# Fitting an antibody to a LexA family protein

A surface that mixes exposed aromatic rings with charged side chains and open backbone poses a chemical dilemma. A binder gains by covering the rings, but every polar group it takes out of water needs a new partner. The target here, a LexA family protein from Tepidiforma, offered such a surface across its helices, strands and loops.

Target sequence: MRPLVSDLELLRAIAAHIEEHGVPPTYRELAQRVGIRHVSVAFYGTCRLIDRGWVRMAWFARSRAIRITDAGRAALDSATPAEVTA

Starting antibody Fv: VH: QVQLQESGPGLVKPSETLSLTCTVSGYSINNYQYWGWIRQPPGKGLEWIGSIEQRESTKYNPSLKTRVTISVDTSKNQFSLKLSSVTAADTAVYYCARLHVNYDASKGLYGVVFLIWGQGTMVTVSS VL: QSALTQPPSASGSPGQSVTISCTGTSSNIGGYGYVSWYQQHPGKAPKLMIYEDSDRMSGVPDRFSGSKSGNTASLTVSGLQAEDEADYYCSSVTSSNNLVFGGGTKLTVL

Co-folded model of the target and the binder:
């Protein structure tokens, strides 16, 4: 199934929000940033990023939950025209 | 498509250890996914047993904590449940599940869901 | 005994609306955790329907709606259909980080 926002686009949106605000986005902020009104893009998309190992969700941290992993950072640094993930 | 399938003995004797495995197909288990076990006695409601994410400590239902172990074997794409010292009260359908965790800082609320469920396997504790 | 209280049963005729309540405390659904709702048909595994109080999973009809006020969450099923006959469970997380379910509500479509 093809998602409305690619995994790399979603990861870039998370990274850009962190750069601009110093904290990770909430699902609502992430959805707004990628131009999709419903938070489902963040929900399902974050599940896909977890499966790729690009982000993790910290349960007991009271700060914002989304964390970019070393693998996610590497994907951002090596990015060329986006590679579609299955 | 992602699927979870429970396997293990359907009959366990009292005082022994119930041992179940959940096999994940459709993608590879990694260290960032949350996994859990839930049970449902016949005709009764759902009870969370425990959950695991390999980078954090395992969390167990306090009523079962002393008897429960959950573990992950990424090389086999499996995670497992052991419940020791079983009695007839442990007779139930056992489900494995993929969990998803979020913290919404705007509302100060945690969201934890049982995202994907296995089909369930009946375990009867009887002599 | 469940940390979250649901009525044991609910019923309605086809086309009507039914609301299922889920009551907890400020240490779970009132101040710590979002509510999620699960539908379970006989002999089947539960299925996640609603997450984060009110957001529907993909493929869930919009006649299923969730809400929360104070310590009480509600699942409303409008335009009842025969296939809606099932058990419904709410779930949340407590301030001790335990996952809890309501006792379940058997929804009958008359």
């Amino acid at each position: 199934m093809r998602p409305l926002v690619s995994d790399l686009e979603l990861l870039r949106a998370i990274a850009a929000h962190i750069e601009e605000h110093g904290v990770p986005p909430t699902y609502r902020e992430l959805a707004q940033r990628v131009g999709i009104r419903h938070v489902s893009v963040a929900f399902y998309g974050t599940c896909r990023l977890i499966d790729r190992g690009w982000v993790r969700m910290a349960w007991f941290a009271r700060s914002r939950a989304i964390r970019i992993t070393d693998a996610g950072r590497a994907a951002l640094d090596s990015a060329t025209p986006a590679e579609v993930t299955a | 498509q992602v699927q979870l399938q429970e396997s293990g003995p359907g009959l366990v004797k009292p005082s022994e250890t119930l041992s179940l495995t959940c096999t994940v197909s459709g993608y590879s288990i990694n260290n960032y996914q949350y996994w859990g076990w839930i049970r449902q006695p016949p005709g009764k409601g759902l009870e969370w047993i425990g959950s695991i994410e390999q980078r954090e400590s395992t969390k167990y239902n306090p009523s079962l904590k002393t008897r429960v172990t959950i573990s992950v074997d990424t090389s086999k794409n499996q995670f497992s449940l052991k419940l020791s010292s079983v009695t007839a009260a442990d007779t139930a359908v056992y489900y494995c599940a993929r969990l998803h965790v979020n913290y919404d800082a705007s509302k100060g609320l945690y969201g934890v869901v049982f995202l994907i469920w296995g089909q369930g396997t009946m375990v009867t504790v009887s002599s | 005994q469940s940390a979250l209280t649901q009525p044991p049963s609910a019923s309605g005729s086809p086309g009507q609306s039914v609301t299922i309540s889920c009551t907890g405390t400020s240490s779970n659904i009132g101040g710590y955790g979002y509510v999620s709702w699960y539908q379970q048909h006989p002999g089947k595994a539960p299925k996640l329907m609603i997450y984060e109080d009110s957001d529907r999973m993909s493929g869930v009809p919009d006649r299923f709606s969730g809400s929360k006020s104070g310590n009480t969450a509600s699942l409303t099923v409008s335009g009842l259909q025969a296939e809606d006959e099932a058990d419904y469970y709410c779930s949340s997380v407590t301030s001790s980080n335990n996952l809890v379910f309501g006792g379940g509500t058997k929804l009958t479509v008359l």

Residues are numbered sequentially along each chain, without an antibody numbering scheme, and the binder's are marked VH or VL. All structures were predictions, and every effect on binding was computed from their interfaces rather than measured. Each variant was built from the best design so far, and its edits were kept only if it ranked higher.

## VH S to D at position 51

In the starting design, VH S51 in CDR-H2 only grazed target W59. Changed to D, it gave a variant that ranked lower. The aspartate packed on W59, while VL E52 gained contact with target Y27 and VL D55 formed a salt bridge with target R28. Pulling a carboxylate out of water beside an aromatic ring may have cost more than these contacts repaid.

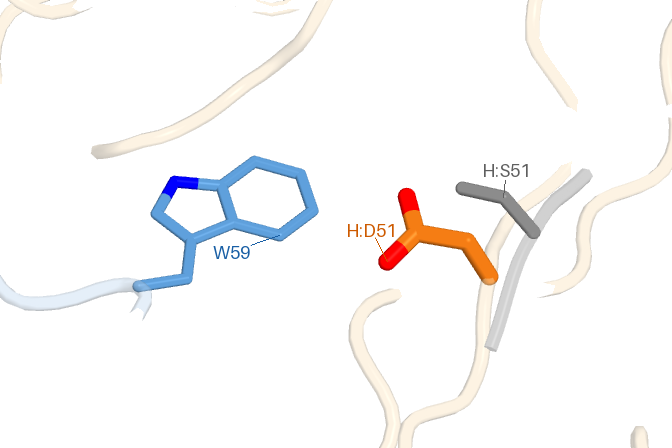
VH S to D at position 51 beside target W59, with the old side chain gray, the new one orange and target residues blue. Only one of the repeated predictions is pictured each time, with dashes for its possible hydrogen bonds; only those that persist from model to model count as bonds in the text.

## VH N to I at position 30

VH N30 in CDR-H1, which hydrogen-bonded to the backbone of target I50 and D51, was changed to I. The variant ranked far lower, and no reliable complex was predicted. Isoleucine is similar in size but has no polar side-chain atoms, so the backbone bonds probably helped anchor this loop.

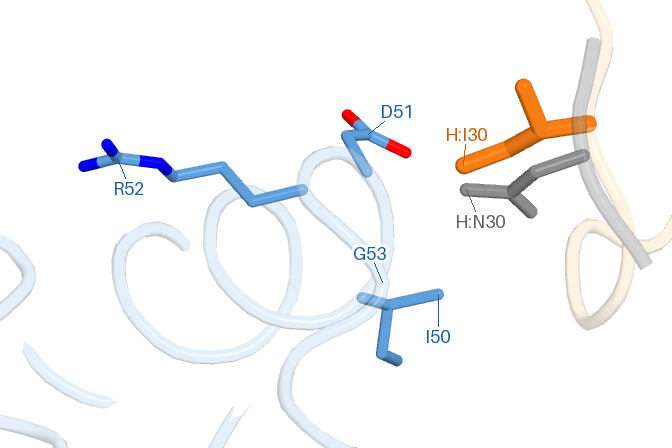
VH N to I at position 30, with target I50, D51, R52 and G53.

## VL Y to W at position 32

VL Y32 in CDR-L1 lay at the fringe of target R62. With W there, the design was predicted to bind more weakly. The larger ring still only brushed R62, and the contacts did not explain the decline.

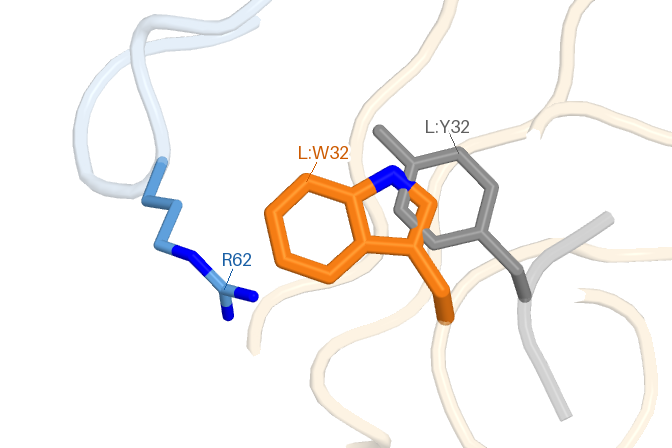
VL Y to W at position 32, near target R62.

## VH H to L at position 100

VH H100 in CDR-H3 hydrogen-bonded to target Y27 and packed on target F43 and C47. Replacing it with L lowered the ranking. Leucine kept the packing but lost the hydrogen bond. Other contacts shifted both ways, and VL S58 let go of target Y44. This spot seemed to suit a side chain that could both pack and hydrogen-bond.

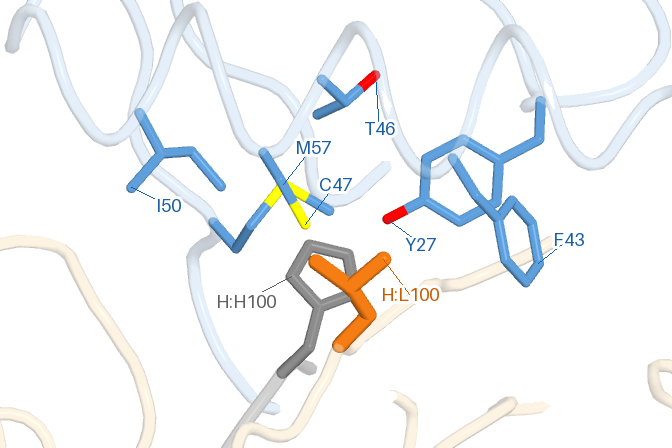
VH H to L at position 100, among target Y27, F43, T46, C47, I50 and M57.

## VH A to S at 105 and F to L at 114; VL D to N at 55 and M to P at 57

In CDR-H3, VH A105 skimmed target T26 and VH F114 had no lasting contact. In CDR-L2, VL D55 grazed target V39, and VL M57 packed on target F43 and Y44. Edited together, they gave a variant predicted to bind more weakly.

VH S105 reached target S63, VH L114 stayed clear, and VL N55 packed on V39. However, VL P57 touched only Y44, and VL S58 lost its hold on that residue. Proline may have distorted the loop, though no edit was isolated.

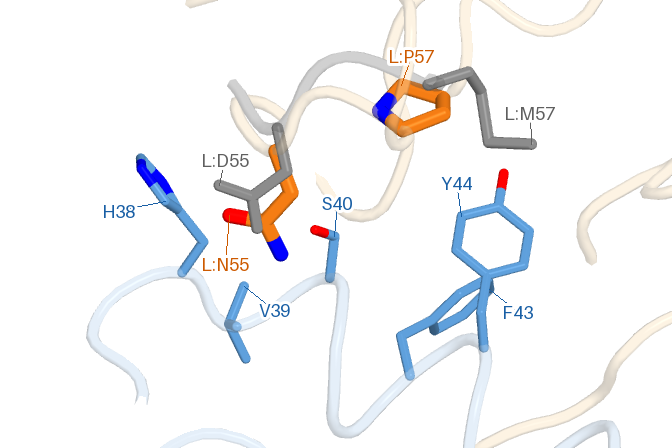
VL M to P at position 57 and D to N at position 55, with target H38, V39, S40, F43 and Y44.

## VH D to L at position 104

VH D104 in CDR-H3, in only marginal contact with target T26, became L. The ranking fell sharply, and the binder had no dependable placement. So faint a contact could not explain this; perhaps aspartate supported the loop's shape.

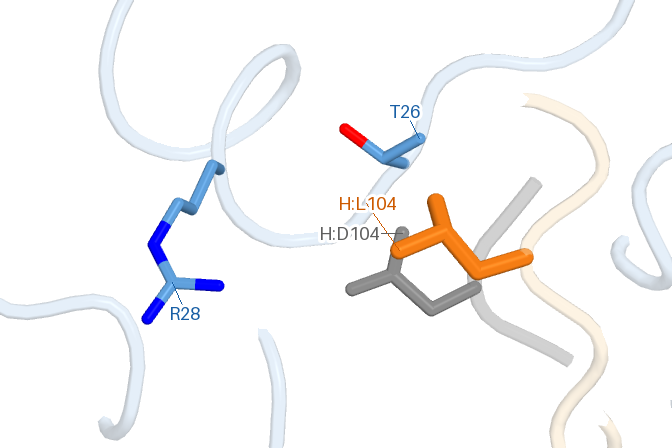
VH D to L at position 104, near target T26 and R28.

## VH Y to F at 27 and V to S at 112; VL Y to F at 32 and L to N at 99

VH Y27 packed on target D51, and VL Y32 brushed target R62. VH V112 and VL L99 both lay against target W59. The combined variant ranked far lower and gave no trustworthy complex. Making two nonpolar neighbours of W59 polar was a plausible cause, but the two lost tyrosine hydroxyls could also have mattered.

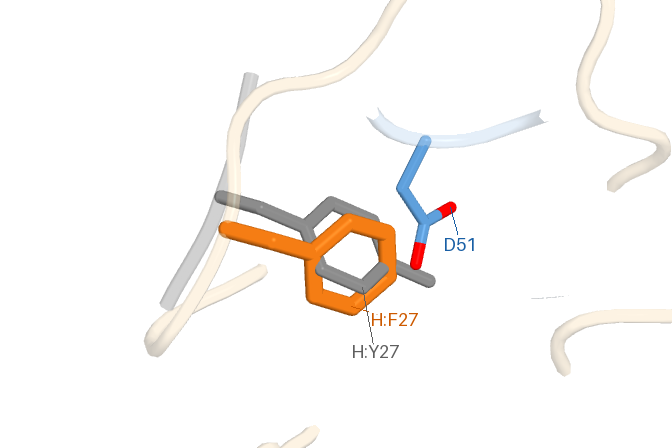
VH Y to F at position 27, beside target D51.

## VH Y to H at position 103

VH Y103 in CDR-H3 rested on target S63 and A65. With H in its place, the variant was predicted to bind more tightly and became the best design so far. Histidine hydrogen-bonded to the backbone of target A61 and S63 and packed on R62 and S63. VH V101 also reached target M57, and VH A105 reached S63. A smaller ring with polar nitrogens apparently suited this loop's exposed backbone.

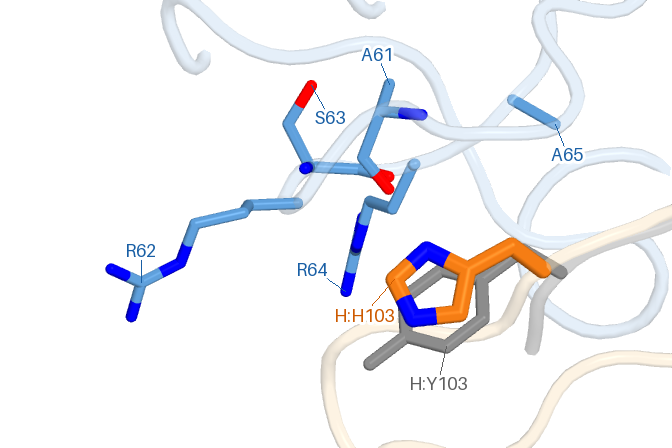
VH Y to H at position 103, along target A61, R62, S63, R64 and A65.

## VH Y to L at position 110

In the updated design, VH Y110 in CDR-H3 hydrogen-bonded to the backbone of target A61. The edit to L ranked far lower, leaving the complex too uncertain to interpret. A purely nonpolar side chain may have been a poor match for this polar stretch of the target.

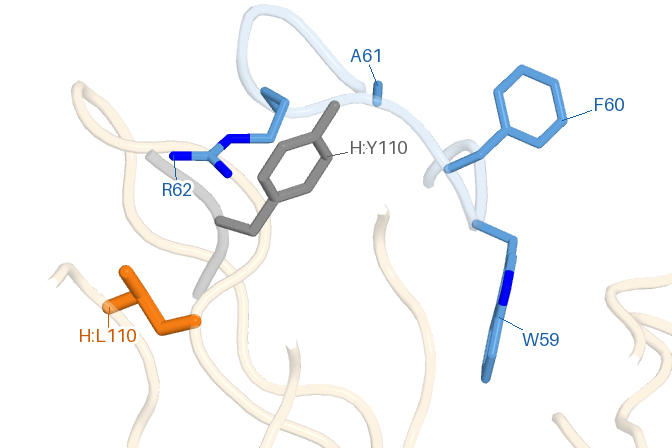
VH Y to L at position 110, with target W59, F60, A61 and R62.

## VH Y to I at position 32

VH Y32 in CDR-H1 spanned target G53, R56 and T69. With I substituted, predicted binding was much weaker. Isoleucine reached G53 and R56 but not T69. VH N30 also lost its bond to the backbone of target D51, and VH H103 its bond to S63. A short, branched side chain probably could not cover this patch as a broad ring did.

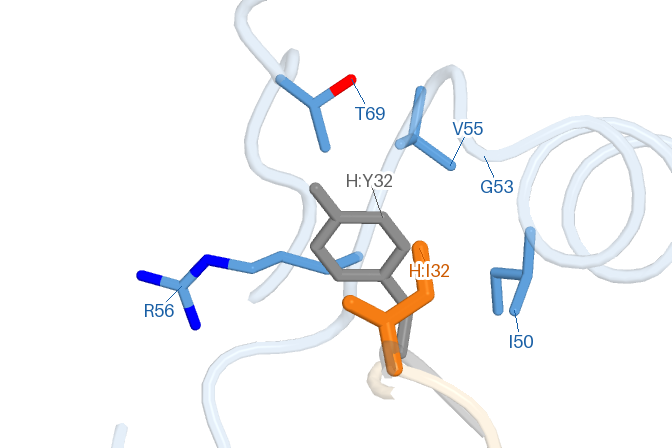
VH Y to I at position 32, with target I50, G53, V55, R56 and T69.

## VH R to K at 98, Y to Q at 110 and L to P at 115; VL Y to E at 51

VH R98 formed a salt bridge with target D51, and VH Y110 bonded to the backbone of target A61. VH L115 and the framework residue VL Y51 both packed on target F43. This variant ranked far lower, with no credible binding arrangement. Putting proline and a charge beside F43 could have spoiled its nonpolar cover, but blame could not be divided among the edits.

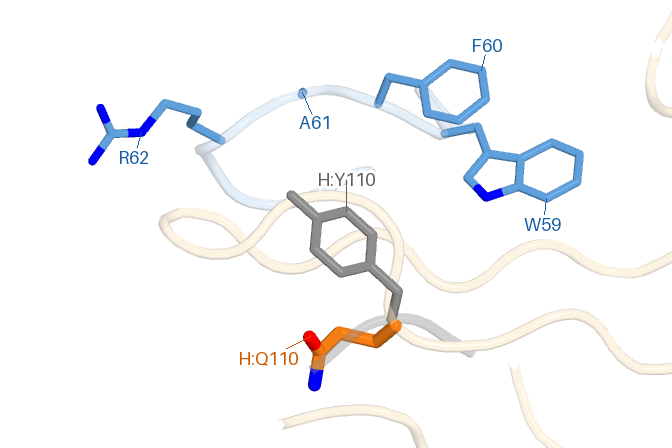
VH Y to Q at position 110, with the variant laid onto the earlier design's pose beside target W59, F60, A61 and R62.

## VH R to K at position 98

Here VH R98, the CDR-H3 partner of target D51, was changed to K alone. The variant was predicted to bind much more weakly. Lysine kept the salt bridge, although VH Y110 lost its bond to target A61. Charge alone seemed insufficient: arginine's flat, multi-donor guanidinium group may have held the loop in a way that lysine could not.

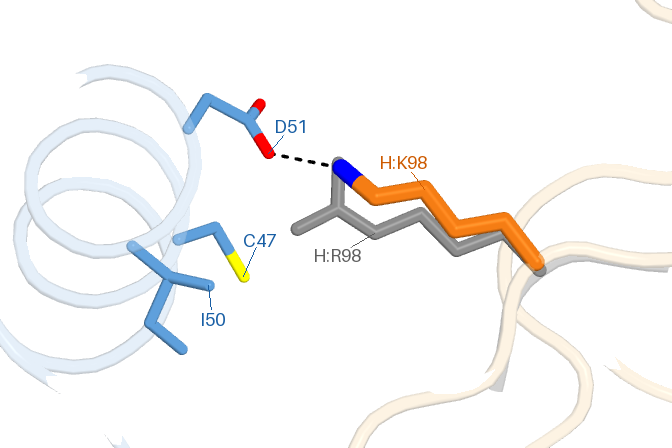
VH R to K at position 98, with target C47, I50 and D51.

## VH Y to R at 34 and R to G at 55; VL S to T at 58 and L to M at 99

VH Y34 bonded to the backbone of target M57 and packed on W59, while VH R55 sat near the like charge of target R56. VL S58 packed on target Y44 and made a backbone hydrogen bond with it, and VL L99 now only grazed W59. Together, the edits ranked lower.

VH R34 kept the tyrosine's contacts and VL T58 added a hydrogen bond to Y44, while VH G55 and VL M99 made no steady contact. VH H103 and Y110 lost their bonds to target S63 and A61, respectively. Those losses may have outweighed any relief of charge repulsion.

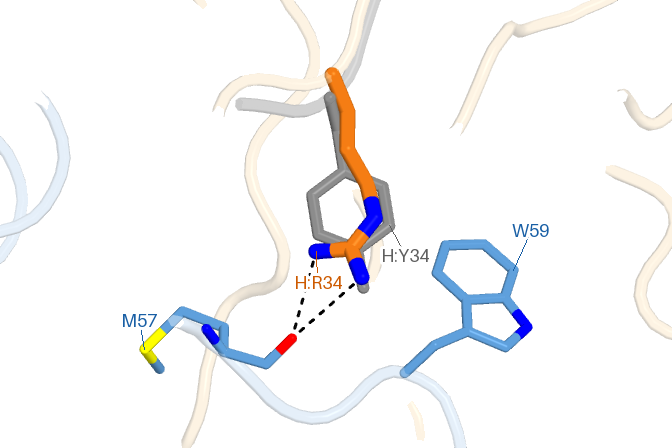
VH Y to R at position 34, beside target M57 and W59.

## VL S to N at position 58

VL S58 in CDR-L2, with its packing and backbone hydrogen bond to target Y44, was changed to N. The variant ranked higher and replaced the best design so far. Asparagine made the same contacts as serine, so they did not reveal the source of the gain.

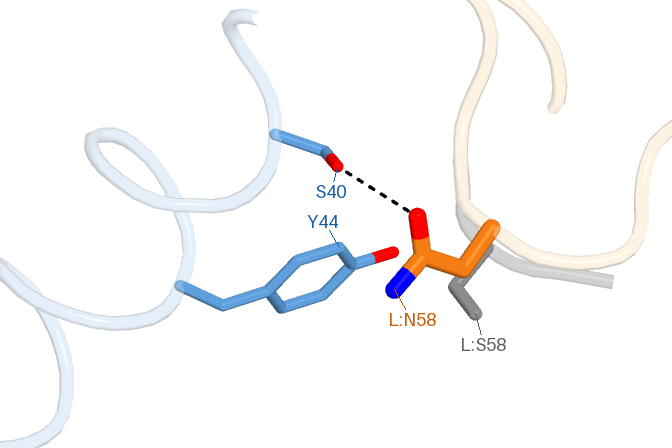
VL S to N at position 58, with target S40 and Y44.

## VH Y to M at 32 and V to I at 101; VL M to L at 57 and L to S at 99

VH Y32 covered target G53, R56 and T69, and VL M57 lay on target F43 and Y44. VH V101 and VL L99 packed on target W59. The variant ranked far lower and could not be placed reliably. Losing the ring at VH 32 echoed the isoleucine result, though the other edits could have contributed.

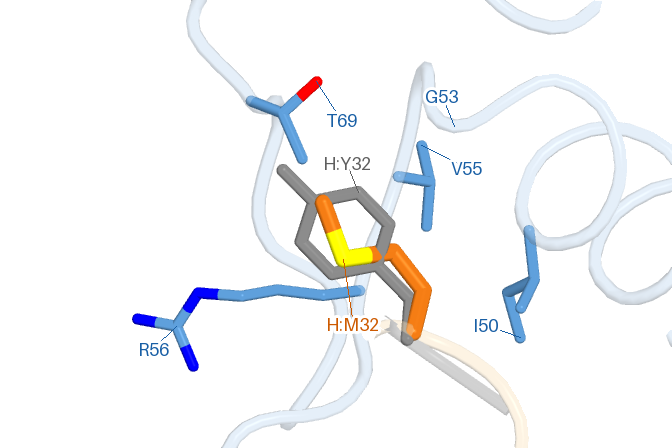
VH Y to M at position 32, with target I50, G53, V55, R56 and T69.

## VH Y to T at 32, Y to L at 34 and V to F at 101; VL N to M at 97

VH Y32 packed on target G53, R56 and T69, and VH Y34 bonded to the backbone of target M57. VH V101 touched target W59, and VL N97 in CDR-L3 touched target F60. Predicted binding was much weaker after these edits.

VH T32 bonded to the backbone of target I50 and kept R56, but lost G53 and T69. VH L34 lost the M57 bond. It packed on W59, as did VH F101 and VL M97, while VH V112 lost that contact. Crowding W59 apparently did not compensate for the CDR-H1 losses, though the effects could not be separated.

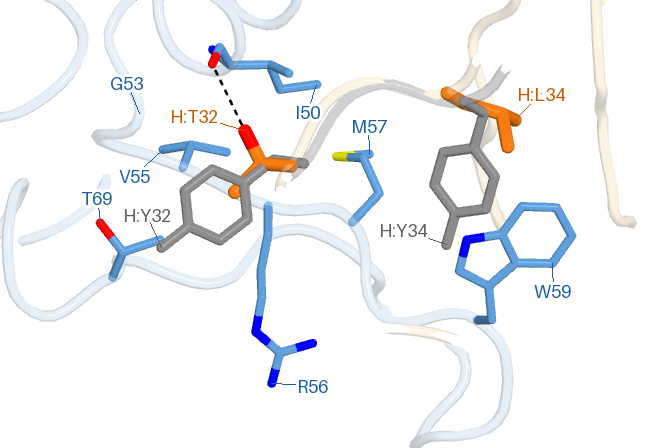
VH Y to T at position 32 and Y to L at position 34, with target I50, G53, V55, R56, M57, W59 and T69.

## VH Y to W at 32, Y to D at 110 and G to D at 111; VL D to E at 55

VH Y32 lay across target G53, R56 and T69. VH Y110 by now only skimmed target W59, F60 and A61, VH G111 had no steady contact, and VL D55 grazed target V39. This variant was predicted to bind more tightly, and all its edits were kept.

VH W32 retained the tyrosine's contacts. VH D110 packed on W59 and formed a salt bridge with target R62, while VH D111 brushed target F43. The longer VL E55 hydrogen-bonded to target H38 and packed on V39. VH H100 also gained a bond to target T46, although VH H103 lost its bond to S63. The new polar pairings plausibly helped, but no single edit could be credited.

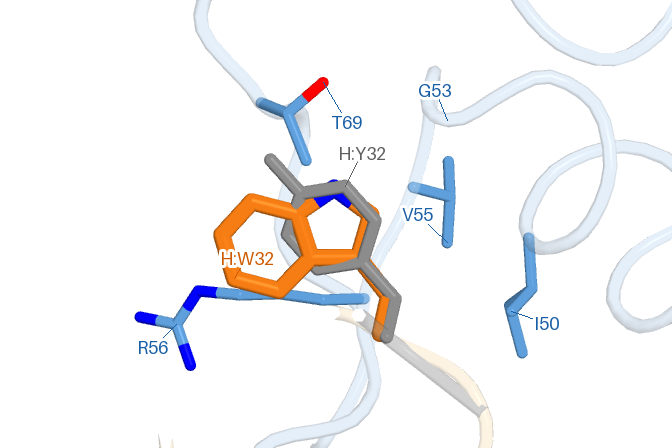
VH Y to W at position 32, with target I50, G53, V55, R56 and T69.

## The resulting design

That variant was the best overall, ranking far above the start with a confidently predicted interface. It carried VH W32, H103, D110 and D111, and VL E55 and N58.

Final sequence: VH: QVQLQESGPGLVKPSETLSLTCTVSGYSINNWQYWGWIRQPPGKGLEWIGSIEQRESTKYNPSLKTRVTISVDTSKNQFSLKLSSVTAADTAVYYCARLHVNHDASKGLDDVVFLIWGQGTMVTVSS VL: QSALTQPPSASGSPGQSVTISCTGTSSNIGGYGYVSWYQQHPGKAPKLMIYEDSERMNGVPDRFSGSKSGNTASLTVSGLQAEDEADYYCSSVTSSNNLVFGGGTKLTVL

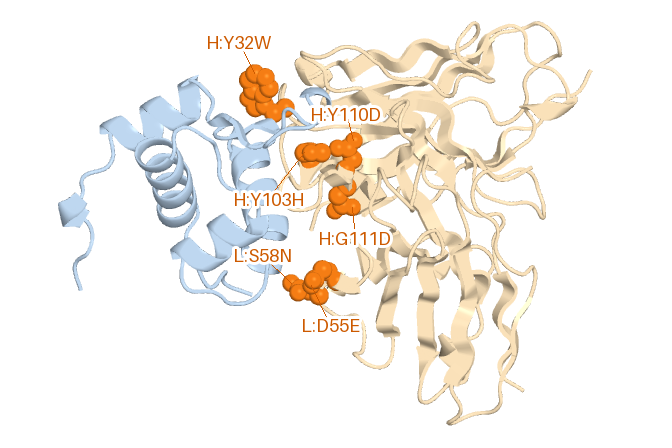
The whole final complex, with the target pale blue, the binder pale orange and the side chains that differ from the start as orange spheres.

## What this target wants from a binder

The predictions favored precise polar partners around target I50 and D51: asparagine at VH 30 for the backbone and arginine at VH 98 for the carboxylate, supported by VH Q33. They favored a broad aromatic ring at VH 32 over target G53, R56 and T69, and histidine at VH 100 to combine packing with hydrogen bonds.

Along the target loop containing R62, histidine at VH 103 was preferred to tyrosine. Aspartate at VH 110 and glutamate at VL 55 found partners in target R62 and H38, but were tested only as part of a group. The best design covered target W59 with VH V101 and V112, and target F43 with VH V113 and L115 and VL Y51 and M57. Beside target Y44, asparagine at VL 58 ranked above serine.

The predictions argued against aliphatic replacements at VH 30, 32, 100, 104 and 110, lysine at VH 98, and aspartate at VH 51. Proline near target F43 appeared only in lower-ranked combinations, a weaker warning. Overall, they favored keeping the target's rings covered while giving its backbone and charges well-placed polar partners.